# Mutating a nanobody against the RimM PRC barrel

The target is the PRC barrel domain of ribosome maturation factor RimM from Lactobacillus johnsonii: EGSYYFKDILNCPVYDAETGEKLGVLENIETPGANDIWEIKPEKGKSFWIPNIESVVKKVDLANKRIEVTLLEGL

The starting binder is a 117-residue nanobody (VHH): QVQLAESGGGLVQPGGSLRLSCSASGGYFKVSPMGWYRQAPGKQRELVASITAGYREKTNYADSVKGRFTISRDNVEKRVYLEMNNLKPEDTAVYYCNAKFLDSQYWGQGTQVTVSS

Structure prediction before any mutation:
């Protein structure tokens, strides 16, 4: 859960940290300012974006190919 | 930083329709909840409609506009819209676009809507 390169986390499965639901895969990253934003592509439906901040991105586990996020109010 | 600009206001007769548009700049639109507020002379600014970002869009409306107004967003064009139907004189106000990101709020300059017979 330390540092990682964008190339290492792209296409990792993303899960809801509270429910365990698979939300999709990390399809894209943009860095418009101090916080990057991540595009999550569900198996079905529209992509959505989340901010890469501690209250949202809870775990990045490269060894197990698992990203866990909390979808906050308004996300 | 989010910079917002409203358009589409104007003078319309009661029962008429208008569509407000808000363009956003900056890189955080896709993760920002958006809203429309209005302020009539002598009154406090009030929420008209809001729409969340992200996983599942949720909308919320003031009771006074439910069934008449529709908020929507276009993340590709970085725009939020307010479709206003069956307009009434009490809808006369300056309408402001609002965006939230982290602990900050951002506002446009406003667009005047006047509903007069």
């Amino acid at each position: 859960e330390g540092s990682y390169y964008f190339k290492d986390i792209l296409n990792c499965p993303v899960y809801d940290a509270e429910t365990g639901e698979k939300l999709g895969v990390l399809e894209n990253i943009e860095t418009p300012g101090a916080n990057d934003i991540w595009e999550i592509k569900p198996e079905k439906g529209k992509s959505f974006w989340i901010p890469n901040i501690e209250s949202v991105v809870k775990k990045v586990d490269l060894a197990n190919k698992r990203i866990e996020v909390t979808l906050l109010e308004g996300l | 930083q989010v910079q917002l600009a409203e358009s589409g206001g104007g003078l319309v007769q009661p029962g008429g329709s208008l569509r407000l548009s808000c363009s956003a700049s900056g890189g955080y639109f896709k993760v920002s909840p958006m809203g429309w507020y209005r302020q009539a002379p002598g009154k406090q600014r009030e929420l008209v409609a809001s729409i969340t970002a992200g996983y599942r869009e949720k909308t919320n409306y003031a009771d006074s506009v439910k069934g008449r107004f529709t908020i929507s967003r276009d993340n590709v064009e970085k725009r939020v819209y307010l479709e206003m139907n069956n307009l009434k004189p009490e809808d006369t106000a300056v309408y402001y676009c609002n965006a939230k990101f982290l602990d900050s709020q951002y506002w446009g300059q406003g667009t005047q809507v006047t509903v007069s017979s």

The site spans target strands bearing Ile37, Phe48 and Trp49, the loop from Pro32 to Asn35, and the tail from Leu71 to Leu75. Numbering runs sequentially along each chain and follows no antibody scheme.

Every structure and binding outcome here is computed, not measured. Each candidate is made from, and compared with, the best design so far, called the parent.

## CDR1 and CDR2 against the barrel

Problem: What does Y28W, in CDR1, do to binding?

Solution: Predicted binding becomes weaker. The binder's Tyr28 rests against target Pro32, Asn35 and Ile37 and hydrogen bonds to the backbone of Gly33, Ala34 and Asn35. Tryptophan loses those bonds and only grazes the loop, and a new contact between binder Lys30 and target Ile37 does not compensate.

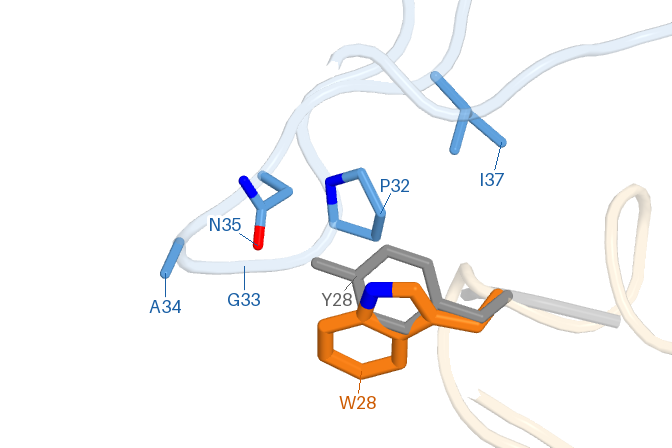
Y28W beside target Pro32 to Asn35 and Ile37, with the old side chain gray, the new one orange and target residues blue. Each close-up shows one of several predicted models, with close polar atoms joined by dashes; the text counts only contacts that most of the models share.

Problem: Which binds more tightly, the Y28F candidate or the parent?

Solution: The parent does, by prediction. Phenylalanine keeps the ring contacts with target Pro32, Asn35 and Ile37 but loses the backbone hydrogen bonds. Since it lacks only tyrosine's hydroxyl, that group appears to anchor the binder to this loop.

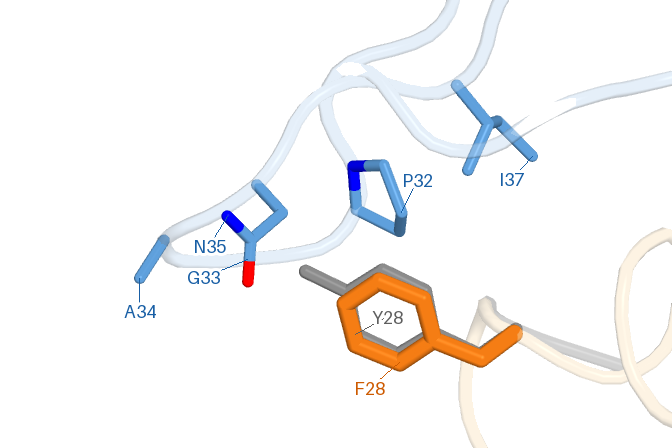
Y28F beside target Pro32 to Asn35 and Ile37.

Problem: How does a candidate with G27A in CDR1 and Y55T in CDR2 fare?

Solution: It is expected to underperform the parent. The binder's Tyr55 hydrogen bonds to target Glu21 and lies against Leu23, Phe48 and Leu71. The smaller threonine instead meets target Lys46 and bonds to the backbone of Ser47.

Binder Ala27 touches target Pro32 more fully than glycine does, and binder Lys30 gains target Ile37, but binder Tyr28 loses its bond to target Gly33. Leaving the hydrophobic patch may be costly, though neither mutation is tested alone.

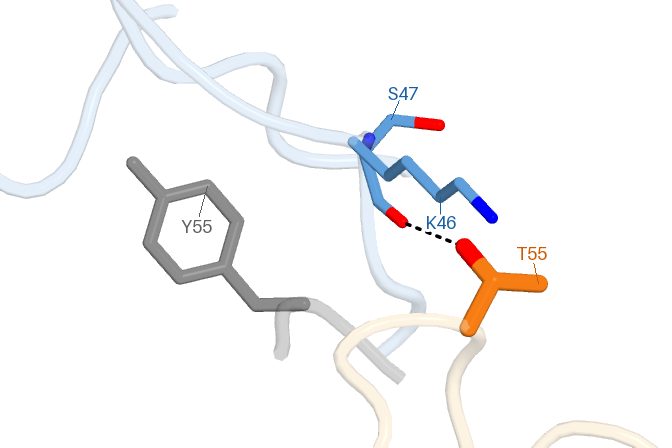
Y55T with target Lys46 and Ser47, the old binder laid onto the new pose.

Problem: Does V31M, in CDR1, weaken the interaction?

Solution: Yes, the predicted interaction is far weaker. The binder's Val31 nestles among target Ile37, Trp49, Ile50 and Pro51. With methionine, the binder cannot be placed reliably, suggesting that a longer side chain does not fit this hydrophobic spot.

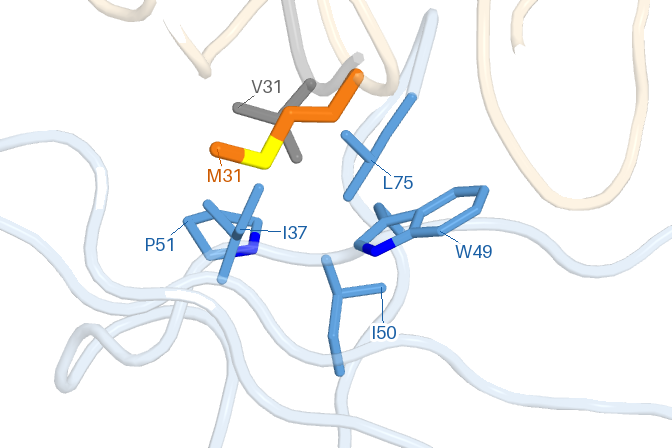
V31M with target Ile37, Trp49, Ile50, Pro51 and Leu75.

Problem: What follows from combining K30Q in CDR1 with S50N in CDR2?

Solution: Predicted binding becomes stronger, and this candidate becomes the parent. The binder's Lys30 forms a salt bridge with target Glu30 and leans on Trp49. Glutamine swaps the bridge for a hydrogen bond, keeps Trp49 and adds Ile37. Binder position 50 has no lasting target contact before or after.

Elsewhere, binder Glu57 and Lys58 gain salt bridges to target Lys46 and Glu73, respectively, while binder Leu102 loosens from target Ile53. The credit belongs to the two mutations jointly.

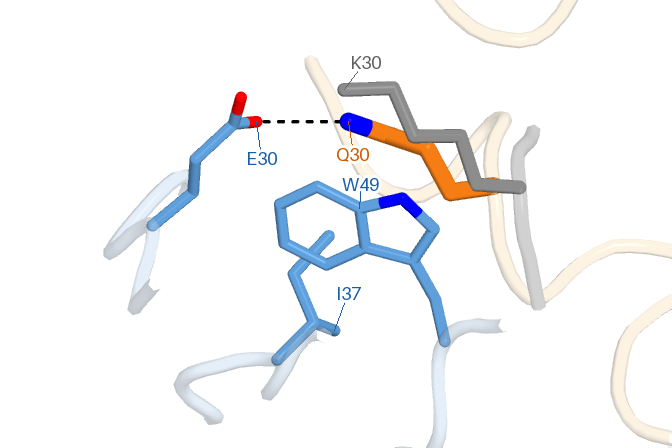
K30Q with target Glu30, Ile37 and Trp49.

Problem: Which binds more tightly, the new parent or a candidate with Q30Y and Y55F?

Solution: The prediction favors the parent. Binder Tyr30 keeps target Ile37 and Trp49 but loses glutamine's bond to Glu30, and the bridge from binder Glu57 to target Lys46 disappears. Binder Phe55 touches target Phe48 and Leu71 just as tyrosine does. This candidate alone cannot separate the two effects.

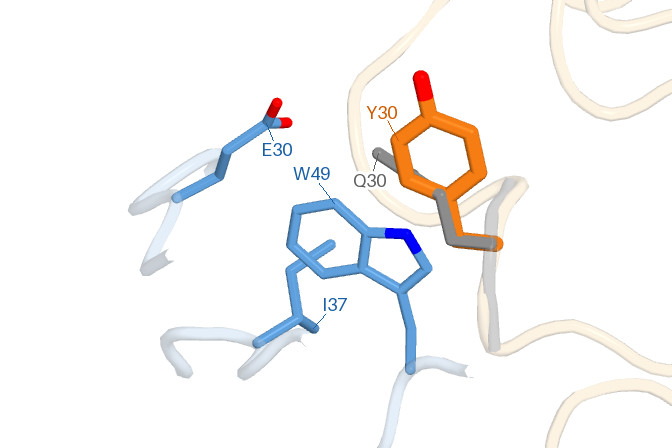
Q30Y with target Glu30, Ile37 and Trp49.

## CDR3 at the rim

Problem: How does L102P affect the binder?

Solution: It is predicted to underperform the parent. The binder's Leu102 only brushes target Asn35 and Ile53, and proline makes no lasting contact. So small a loss explains little; proline's rigid backbone may distort CDR3.

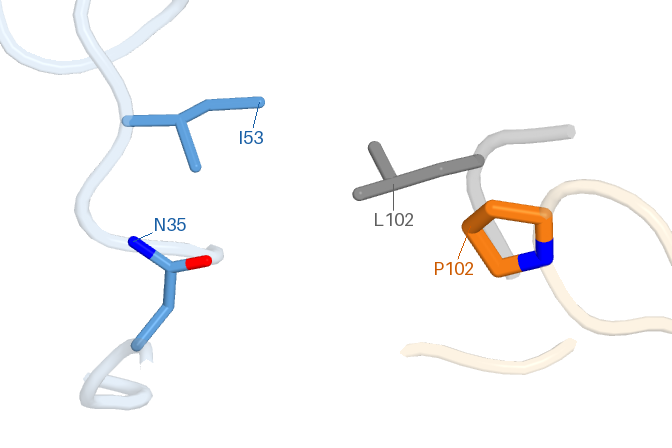
L102P with target Asn35 and Ile53.

## The patches around target Phe48 and Trp49

Problem: Does Y55F alone weaken the interaction?

Solution: No, the modelled interaction is essentially unaffected, and the parent stays. Either ring lies against target Phe48 and Leu71. In this parent, binder Tyr55 no longer bonds to target Glu21, which may be why its hydroxyl is dispensable.

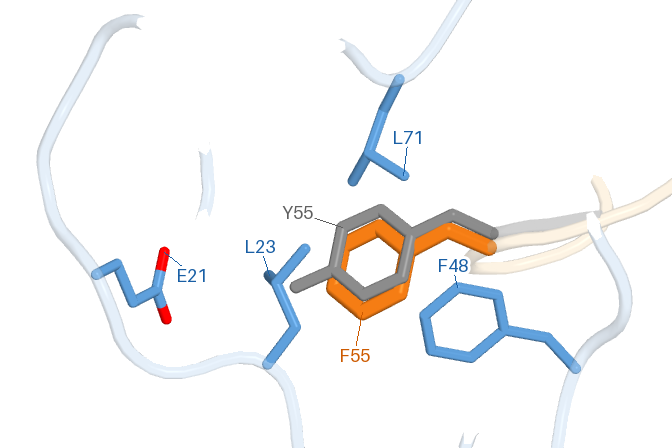
Y55F with target Glu21, Leu23, Phe48 and Leu71.

Problem: What does Q30Y do on its own?

Solution: Computed binding becomes weaker. Tyrosine again keeps target Ile37 and Trp49 while losing the bond to Glu30, and binder Glu57 again loses target Lys46. This mutation is thus enough to account for the earlier pair's decline. A flexible polar side chain seems to reach the target's carboxylate more readily than a rigid ring.

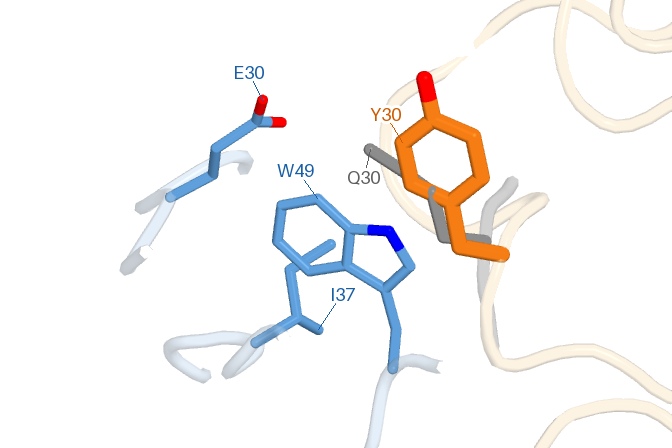
Q30Y alone, with target Glu30, Ile37 and Trp49.

Problem: Which binds more tightly, the V31W candidate or the parent?

Solution: The parent, by a wide predicted margin. Valine's contacts with target Ile37, Trp49, Ile50 and Pro51 give way to a complex with no dependable arrangement. As with methionine, excess size is the likely cause.

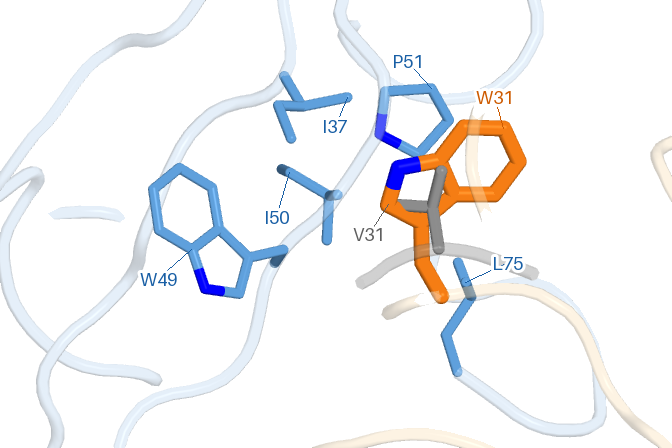
V31W with target Ile37, Trp49, Ile50, Pro51 and Leu75.

Problem: How does Y55R measure up?

Solution: It is expected to outperform the parent, and it is carried forward. Arginine retains tyrosine's contacts with target Phe48 and Leu71 and adds a salt bridge to Glu21. Its long hydrocarbon stem and charged tip plausibly suit a hydrophobic patch edged by an acid.

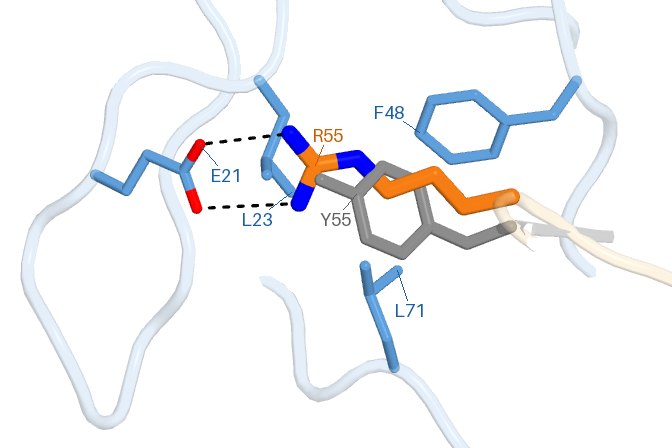
Y55R with target Glu21, Leu23, Phe48 and Leu71.

## CDR1 and neighboring positions

Problem: Does Y28F weaken the interaction now that binder Arg55 is present?

Solution: Yes, the predicted interaction weakens. Phenylalanine touches target Pro32, Gly33 and Asn35, but loses Ile37 and the hydrogen bonds to the loop backbone. The hydroxyl seems to matter in this parent too.

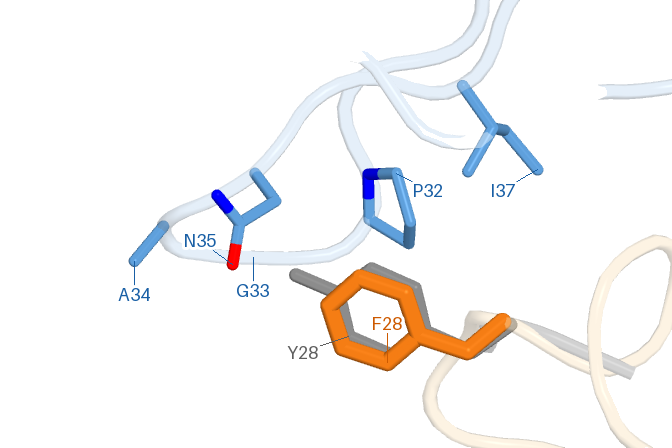
Y28F in the Arg55 parent, beside target Pro32 to Asn35 and Ile37.

Problem: What consequence does K100R, in CDR3, have for binding?

Solution: Predicted binding is about unchanged, so lysine stays. Both side chains are positive, and neither holds a contact with the target.

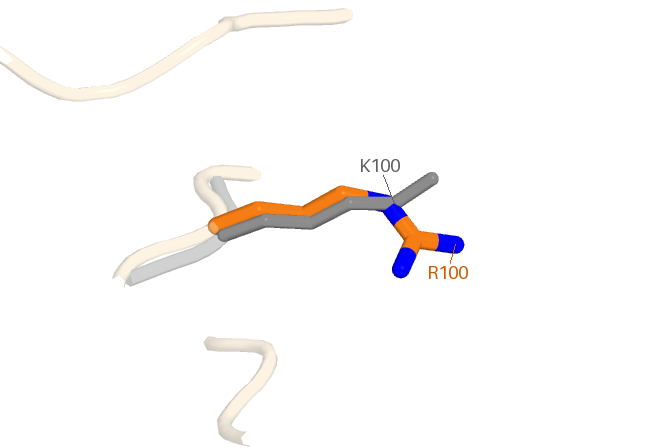
K100R, with no target residue near enough to draw.

Problem: Which binds more tightly, the parent or the candidate with M34L in CDR1?

Solution: Neither; the predictions look equivalent, and methionine stays. One hydrophobic side chain replaces another at a binder position that does not engage the target.

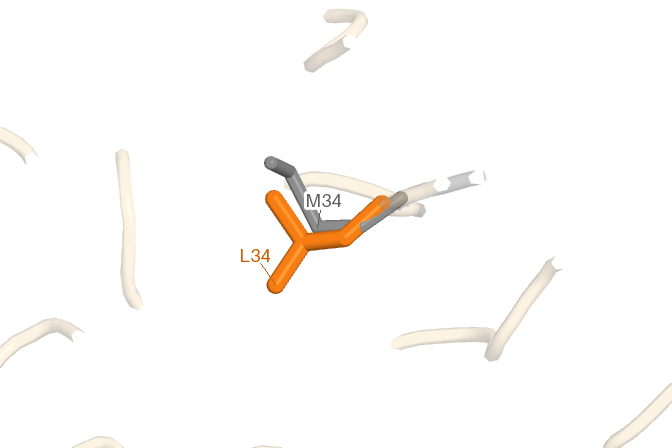
M34L, with no target residue within drawing range.

Problem: How does V31I fare?

Solution: It is predicted to underperform the parent, though less severely than methionine or tryptophan. Isoleucine keeps valine's contacts with target Ile37, Trp49, Ile50 and Pro51, but binder Tyr28 stops packing against target Asn35. Even one extra carbon may nudge CDR1 out of position.

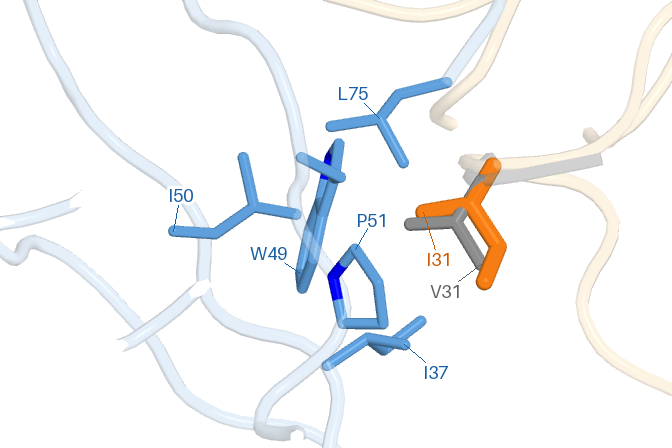
V31I with target Ile37, Trp49, Ile50, Pro51 and Leu75.

Problem: Does P33T, in CDR1, weaken the interaction?

Solution: No, the modelled interaction tightens, and this candidate becomes the parent. The binder's Pro33 rests on target Leu75, whereas threonine only skims Gly74 and Leu75. These contacts do not explain the gain; removing proline's backbone constraint may let CDR1 settle better.

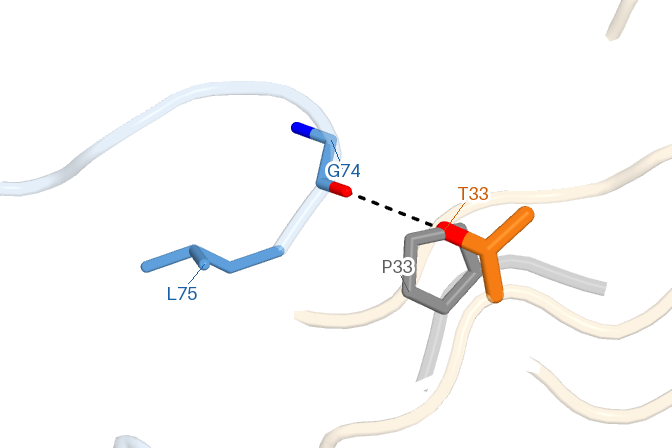
P33T with target Gly74 and Leu75.

Problem: What does T33R then do to binding?

Solution: Predicted binding stays about the same, and threonine is kept. Arginine likewise just grazes target Gly74 and Leu75. That such different side chains perform alike fits the idea that the benefit comes from removing proline.

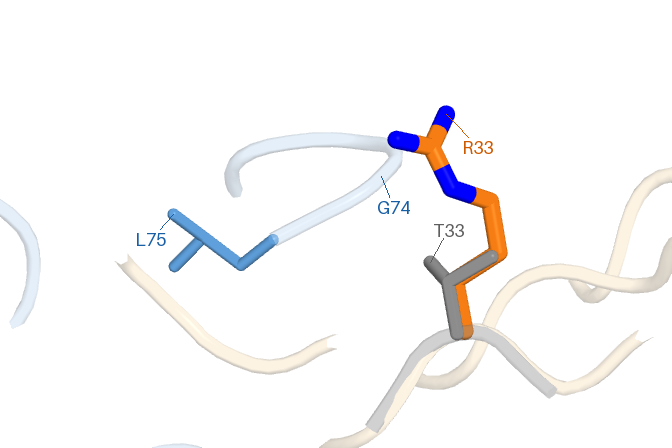
T33R with target Gly74 and Leu75.

Problem: Which binds more tightly, the Y28R candidate or the parent?

Solution: The parent is predicted to. Arginine keeps target Pro32 and hydrogen bonds to Asn35, but gives up tyrosine's broader packing and its bonds to the backbone of Gly33 and Ala34. Binder Phe101 gains target Leu75, without making up the difference. This loop appears to need ring and hydroxyl together.

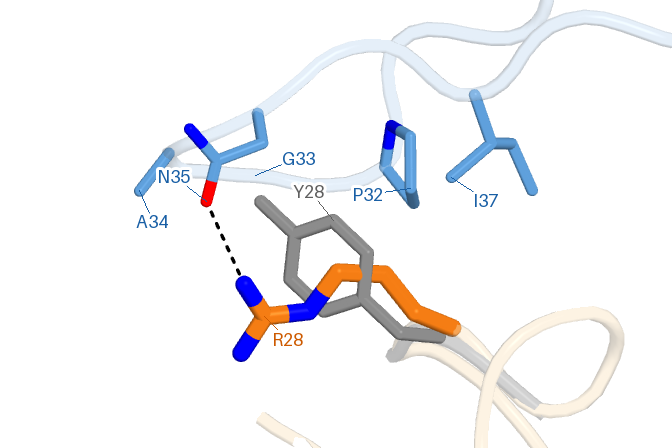
Y28R beside target Pro32 to Asn35 and Ile37.

## The whole interface

The best design carries K30Q, P33T, S50N and Y55R. Its interface is modelled with confidence, and its predicted binding is far better than that of the starting nanobody.

Its sequence is: QVQLAESGGGLVQPGGSLRLSCSASGGYFQVSTMGWYRQAPGKQRELVANITAGRREKTNYADSVKGRFTISRDNVEKRVYLEMNNLKPEDTAVYYCNAKFLDSQYWGQGTQVTVSS

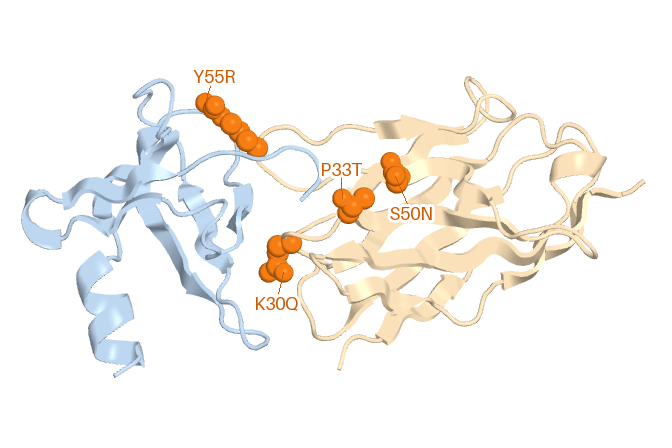
The final complex, with the target pale blue, the binder pale orange and side chains that differ from the start as orange spheres.

What does this target want from a binder? The predictions favor an interface built on CDR1. Binder position 28 calls for tyrosine, whose ring packs against the target's Pro32 to Asn35 loop while its hydroxyl appears to bond to the backbone. Position 31 calls for compact valine against target Ile37, Trp49, Ile50 and Pro51. At binder position 30, glutamine, introduced together with Asn50, bonds to target Glu30 while touching Ile37 and Trp49.

In CDR2, the predictions favor arginine at position 55, covering target Phe48 and Leu71 and pairing with Glu21. Binder Thr52, Lys58 and Phe101 complete the interface at target Gly74, Glu73 and Pro51, respectively. At binder position 33, threonine and arginine serve about equally, and conservative swaps at 34 and 100 make little difference.

On these predictions, the things to avoid in the binder are replacing Tyr28, enlarging Val31, placing tyrosine at position 30, and having proline at position 33 or 102.